# Nanobody changes against a TusA family sulfurtransferase

The target was a TusA family sulfurtransferase from Micrococcales.

Target sequence: MSAETPAGTEPSATGERVLLDNRRIPCAVGLIKAARTIADLESGTVLEIWSRDRFAPMEIPIWAERDGHLATALGRRGRWPTGYYVFEVVKDALPG

Starting nanobody, numbered sequentially: EVQLVESGGGLVQAGGSLRLSCVASGISSSLDVAAWYRQPPGNERDWVATIVRSRTLYADSVKGRFTVSRDNAKNTLYLQMNSLEPEDTATYYCWDYSKRIWGQGTLVTVSS

The predicted pose of the binder on its target:
């Protein structure tokens, strides 16, 4: 069996993961950085975003949907008040 | 003017259920992109659930127990809360993304 990989397919989605630590910046700046970062990634790459902004759980999914990415919430790491949200955004993975 | 009014809060025993409603009044009101937040006593307001058109996301602490839904005909956002725990005690707020407004809140008290 040849291990041919179809060109332009999902190898980066299963193994590629990029961390964006936005814990120390406001959500608006964080989204600009997320958009710039994900623009340079291959389709299917997972961008993991960390944020302390209490509106990130609204802003990240909205941004991801507008740009065709799939956002999921992985939960919160740490305890209140120093905890942060963790999201996975998969580039170009929004269905439809 | 758009206003959000939450209702359905109250006192409930641990393990119980409640359904919260958030009614958006006003002709141009839209809950296509909205969220539930909650403020426990003595703490800051924290995220519970988000709805973006047809997609939903949940805070880890409520996943599997809470369900957000929307009735577009009634301009109403719902939060179904099952298997309630004392840690769910909070004032629950509806947030409308497009208008950047909060409702007035509805108090949920879960007793052990």
């Amino acid at each position: 069996m040849s291990a041919e990989t179809p060109a332009g397919t999902e190898p980066s989605a299963t193994g590629e993961r990029v961390l964006l630590d936005n814990r120390r910046i406001p959500c608006a700046v964080g989204l600009i950085k997320a958009a710039r970062t994900i623009a340079d990634l291959e389709s299917g790459t997972v961008l993991e975003i960390w944020s302390r902004d209490r509106f990130a759980p609204m802003e990240i999914p909205i941004w991801a949907e507008r740009d065709g990415h799939l956002a999921t919430a992985l939960g919160r790491r740490g305890r209140w008040p120093t905890g942060y949200y963790v999201f996975e955004v998969v580039k170009d993975a929004l269905p439809g | 003017e758009v206003q959000l009014v939450e209702s359905g809060g109250g006192l409930v025993q641990a393990g119980g259920s409640l359904r919260l409603s958030c009614v958006a009044s006003g002709i141009s009101s839209s809950l296509d992109v909205a969220a539930w937040y909650r403020q426990p006593p003595g703490n800051e307001r924290d995220w519970v659930a988000t709805i973006v058109r047809s997609r939903t996301l949940y805070a880890d602490s409520v996943k599997g127990r809470f369900t957000v839904s929307r009735d577009n005909a009634k301009n109403t956002l719902y939060l179904q809360m099952n298997s309630l725990e004392p840690e769910d005690t909070a004032t629950y707020y509806c947030w409308d993304y497009s208008k950047r407004i909060w409702g007035q809140g509805t108090l949920v008290t879960v007793s052990s």

All structures and binding effects were computed, not measured.

## 1. Binder positions 55 and 57

The starting design was the first reference. This mutant changed CDR2 from R to L at position 55 and L to K at position 57. R55 had rested against target L94 and P95, and L57 against target P61, T72 and F87. The mutant ranked far lower, with no reliable binding mode. Placing a charge in a largely nonpolar site may have been costly.

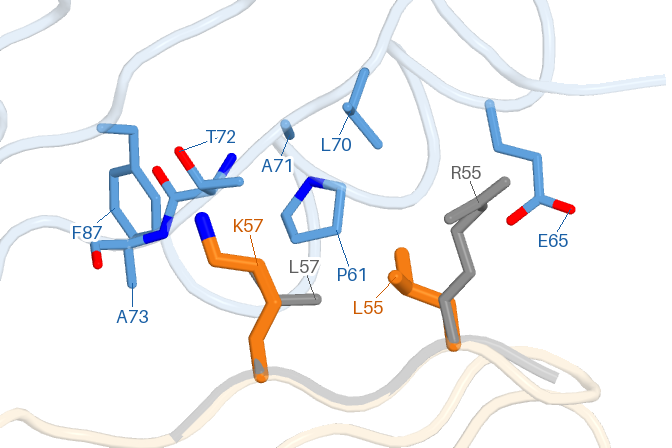
The changes at 55 and 57, overlaid on the reference pose near target P61, E65 and F87, with old side chains gray, new ones orange and target residues blue. Dashes in these pictures mark polar contacts in a single prediction; only those that persist from model to model count as bonds in the text.

## 2. Binder positions 35, 57 and 100

The changes were A to P at position 35, L to I at position 57 and R to Y at position 100. A35 in CDR1 had touched target M58, L57 had covered target P61, and R100 in CDR3 had formed a salt bridge with target E59. The calculation strongly disfavored the mutant and could not place it confidently. Proline may have distorted the binder's strand, and tyrosine could not replace the charge.

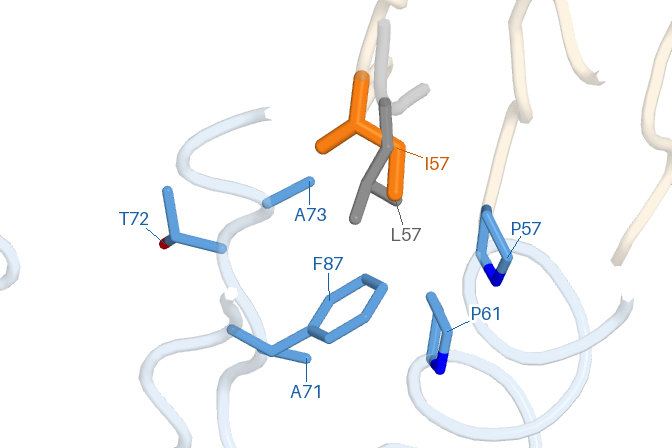
L to I at position 57, near target P61, T72 and F87.

## 3. Binder positions 35 and 57

A to S at position 35, beside target M58, accompanied L to Y at position 57, beside target P61 and F87. The pair was predicted to be very harmful. No dependable pose emerged, perhaps because both changes brought hydroxyl groups to nonpolar contacts.

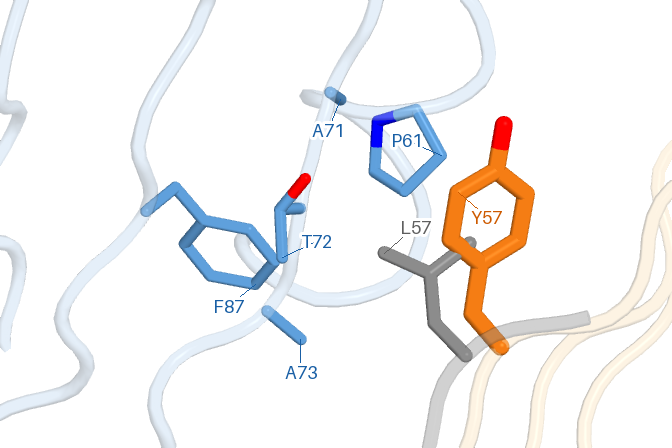
L to Y at position 57, with target P61, A71 and F87.

## 4. Binder positions 35 and 53

This mutant combined A to G at position 35 with R to D at position 53 in CDR2. A35 had contacted target M58, while R53 had paired with target E65. It was predicted to bind more weakly. G35 only grazed M58, and D53 put a negative charge near E65. Lost packing and repulsion probably outweighed a new contact between binder V52 and target I62.

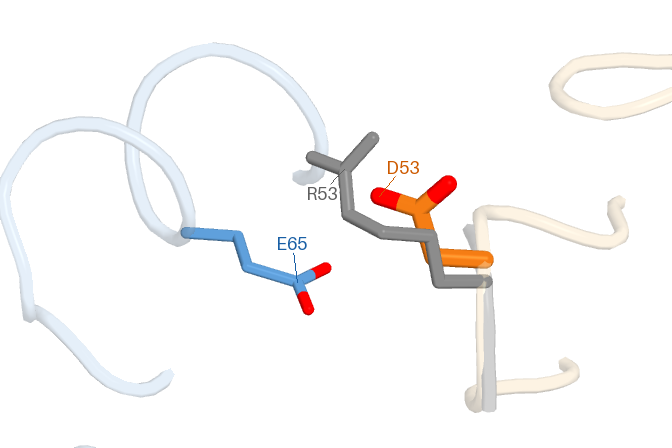
R to D at position 53, beside target E65.

## 5. Binder positions 33 and 53

V to L at position 33 lengthened a CDR1 side chain lying on target I62, and R to K at position 53 altered the partner of target E65. The mutant ranked much lower, and its placement was uncertain. Leucine may have crowded the target helix, or lysine may not have reproduced arginine's hydrogen-bonding geometry.

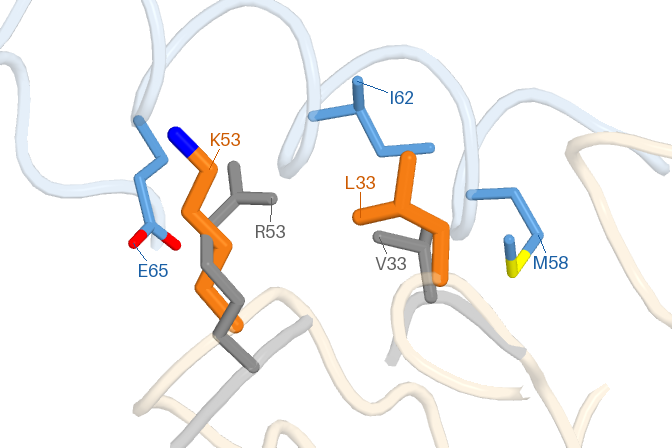
The changes at 33 and 53, with target M58, I62 and E65.

## 6. Binder positions 50 and 57

The changes were T to I at position 50 and L to F at position 57. T50 in CDR2 had hydrogen-bonded to the backbone of target P57 and touched M58, while L57 had lain against target P61. Predicted binding was much weaker, with no credible pose. Isoleucine lacks threonine's hydroxyl, so the lost hydrogen bond was a plausible cause.

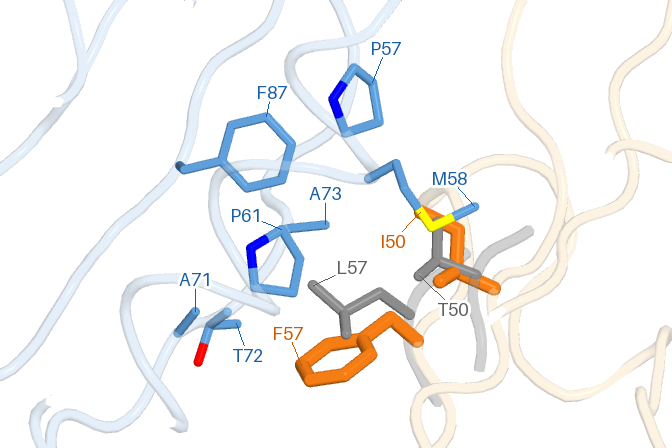
The changes at 50 and 57, near target P57, M58 and P61.

## 7. Binder positions 57, 97 and 98

L to F at position 57, over target P61, was joined in CDR3 by Y to W at position 97 and S to Y at position 98. Y97 had contacted target M58, E59 and I62, with a hydrogen bond to E59, whereas S98 had no persistent partner. The mutant ranked higher and became the reference.

W97 kept the tyrosine's interactions and also reached target R66, suggesting that the larger ring covered more of the helix. F57 lay on target P61 and A71, binder V52 gained target I62, and Y98 made no lasting contact. No single change could be credited, but the tolerance of F57 pointed to I50 as the problem in mutant 6.

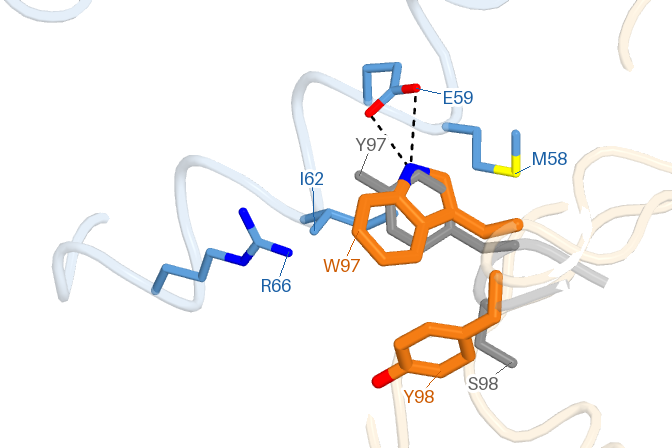
The changes at 97 and 98, with target M58, E59, I62 and R66.

## 8. Binder positions 55 and 100

This mutant carried R to T at position 55 and R to L at position 100. In the reference, R55 formed a salt bridge with target E65 and touched L94, and R100 paired with target E59. The changes were predicted to be very harmful. Neither new residue held a contact, and binder W97 lost its hydrogen bond to E59. The acidic helix apparently needed positive partners.

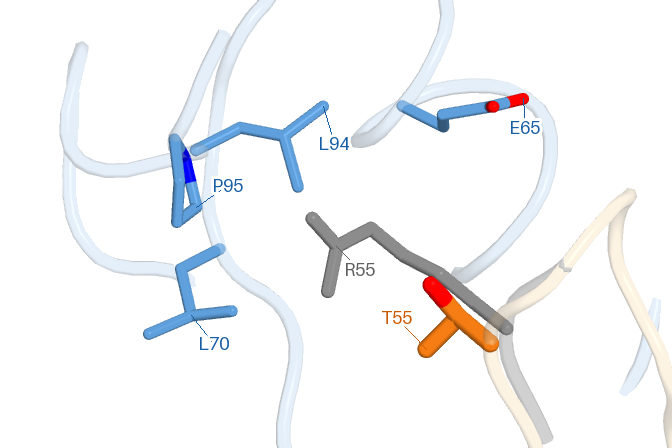
R to T at position 55, near target E65, L94 and P95.

## 9. Binder positions 35, 95 and 100

The changes were A to V at position 35, W to L at position 95 in CDR3, and R to N at position 100. A35 and W95 had shared target M58, W95 had also touched target F55, and R100 had paired with target E59. The mutant was heavily disfavored and gave no trustworthy pose. Crowding by valine or loss of the salt bridge could have been responsible.

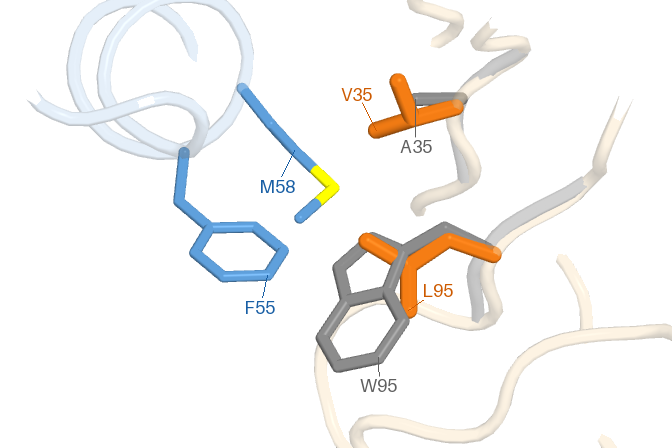
The changes at 35 and 95, overlaid on the reference pose beside target F55 and M58.

## 10. Binder positions 50, 57 and 100

T to I at position 50, F to M at position 57 and R to L at position 100 replaced the partners of the target's P57 backbone, P61 and A71, and E59, respectively. The mutant ranked far lower and could not be positioned reliably. Removing both a hydrogen bond and a salt bridge probably contributed.

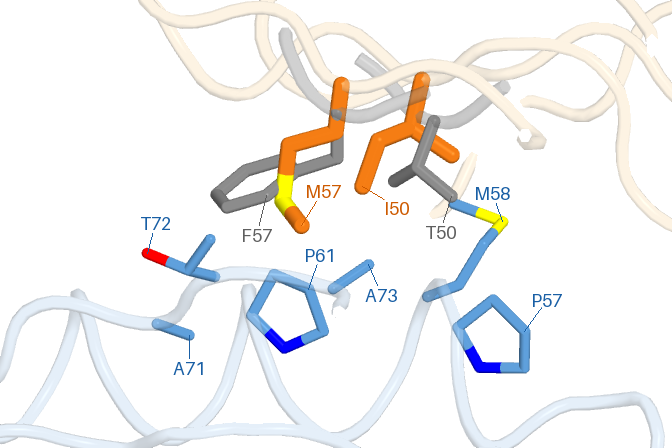
The changes at 50 and 57, with target P57, M58, P61 and A71.

## 11. Binder positions 57 and 97

F to N at position 57 accompanied W to F at position 97. F57 had covered target P61 and A71, and W97 had spanned the target helix while hydrogen-bonding to E59. The mutant was predicted to bind much more weakly, and its pose was unresolved. Asparagine offered little nonpolar surface, and phenylalanine had no side-chain donor for E59.

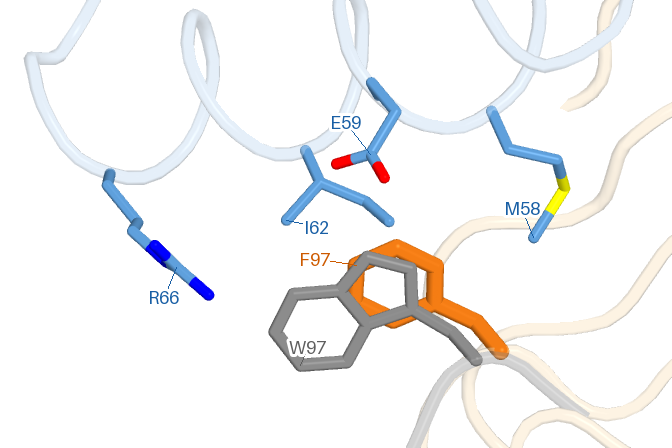
W to F at position 97, near target M58, E59, I62 and R66.

## 12. Binder positions 57 and 97

Here F to N at position 57, over target P61 and A71, was paired with W to Y at position 97, beside target E59 and R66. The mutant ranked lower, though less severely than mutant 11. N57 merely brushed target T72 and A73, binder V52 lost target P61 and E65, and binder R55 lost its salt bridge. Y97 missed R66 but kept the hydrogen bond to E59. Only its hydroxyl distinguished this mutant from the previous one, suggesting that a donor mattered here.

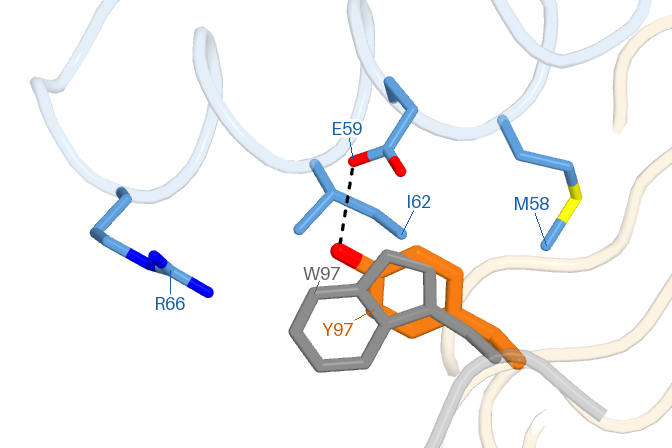
W to Y at position 97, with target M58, E59, I62 and R66.

## 13. Binder positions 28 and 95

The changes were S to G at position 28, a CDR1 site without a stable target contact, and W to L at position 95, against target F55 and M58. The calculation favored this mutant, which became the reference. L95 retained M58, G28 had no steady partner, and binder R55 picked up target P95. These contacts did not readily explain the gain. However, the tolerance of L95 implicated V35 or N100 in mutant 9.

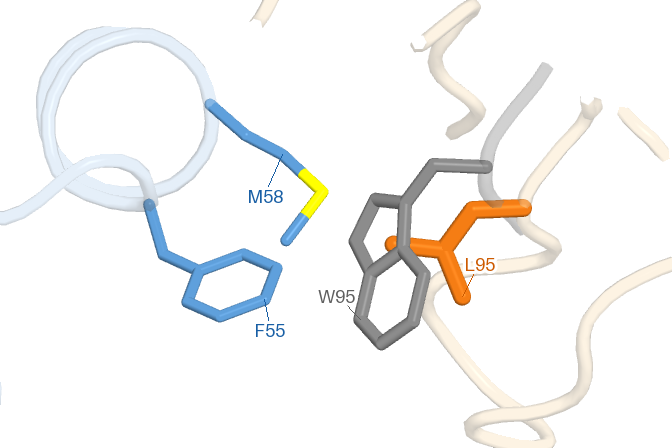
W to L at position 95, beside target F55 and M58.

## 14. Binder positions 33 and 57

V to A at position 33 shortened the side chain facing target I62, and F to W at position 57 enlarged the ring on target P61 and A71. The mutant was predicted to bind more tightly and was carried forward as the reference.

A33 still touched I62, while W57 kept the ring's packing and added a hydrogen bond to the A71 backbone. Binder T50 gained target I62, and binder R53 packed against target E65 and hydrogen-bonded to its backbone, although binder V52 lost P61. The smaller alanine may have let CDR2 settle closer to the helix, but neither change was tested alone.

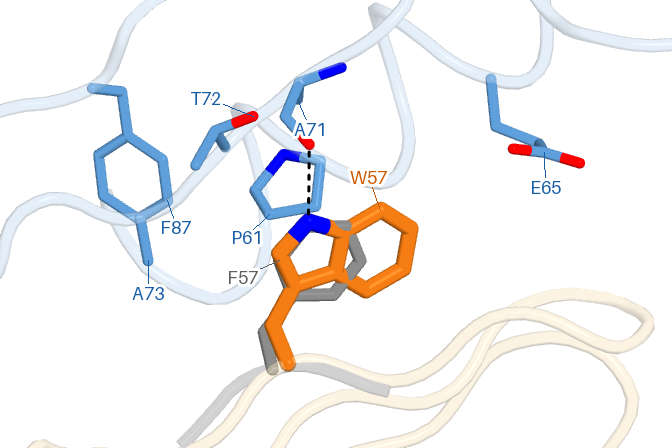
F to W at position 57, near target P61, A71 and T72.

## 15. Binder positions 52, 55 and 95

This mutant combined V to I at position 52, R to E at position 55 and L to P at position 95. V52 had touched target I62 and E65, R55 had paired with E65, and L95 had contacted target F55 and M58. It ranked far lower, with no convincing pose. Charge reversal beside E65 and backbone strain from proline were both plausible causes.

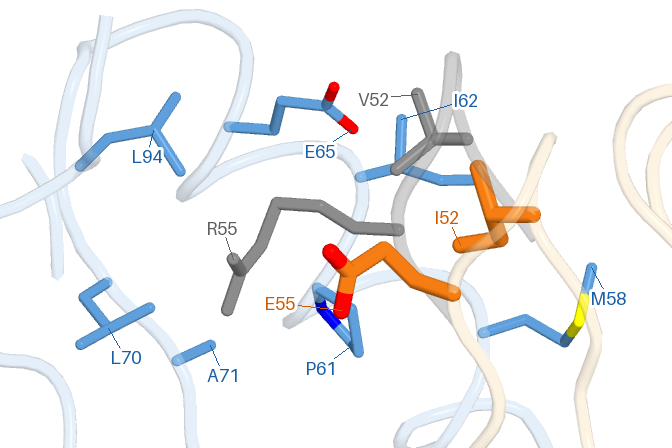
The changes at 52 and 55, with target I62, E65 and L94.

## 16. Binder positions 29, 32 and 57

S to A at position 29 and D to Y at position 32 altered CDR1 residues lacking steady contacts. W to F at position 57 replaced the ring bonded to the target's A71 backbone. The combination was predicted to be harmless but no better, so the reference stood. A29 and Y32 formed no lasting contacts, and F57 still covered P61 and A71. The backbone hydrogen bonds from binder positions 53 and 57 disappeared, suggesting that they mattered little unless the CDR1 changes compensated.

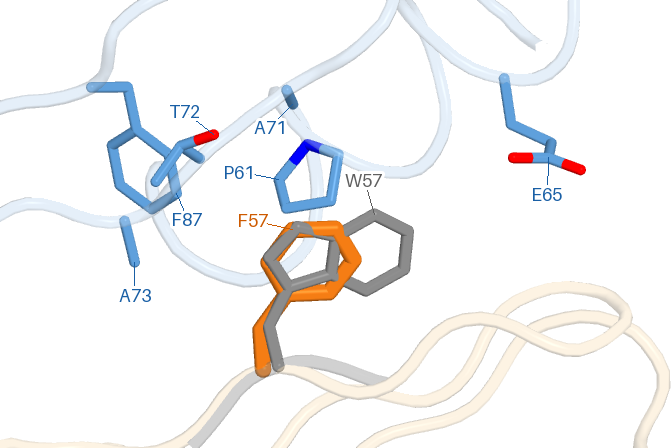
W to F at position 57, with target P61, A71 and T72.

## What the predictions favored

Mutant 14 was the best design overall, ranking far above the start with a confidently modelled interface. It differed from the start by G28, A33, W57, L95, W97 and Y98.

Final sequence: EVQLVESGGGLVQAGGSLRLSCVASGIGSSLDAAAWYRQPPGNERDWVATIVRSRTWYADSVKGRFTVSRDNAKNTLYLQMNSLEPEDTATYYCLDWYKRIWGQGTLVTVSS

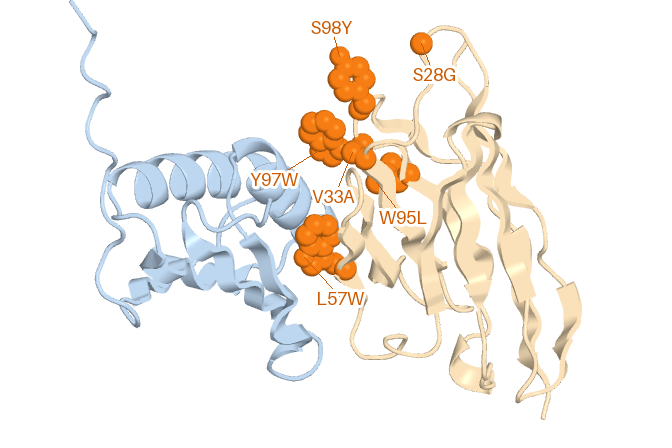
The final complex, with the target pale blue, the binder pale orange and side chains differing from the start as orange spheres.

The predictions favored nonpolar coverage of the target helix spanning P57 to R66. At the binder's positions, this meant alanine at 33 and 35 against target I62 and M58, leucine at 95 against target F55 and M58, and tryptophan or phenylalanine at 57 over target P61 and A71. Position 97 suited a large ring able to donate a hydrogen bond to target E59.

Polar contacts completed the modelled interface. Binder R53 and R55 engaged target E65, R100 paired with target E59, and T50 bonded to the target's P57 backbone. The untested framework residues Y37, D46, W47 and W102 also contributed contacts, including a salt bridge from D46 to target R76.

The calculation disfavored mutants that replaced those arginines or T50, put acids near target E65, replaced A35, introduced proline, or placed lysine or asparagine at binder position 57. Because every mutant carried several changes, these preferences remained inferences.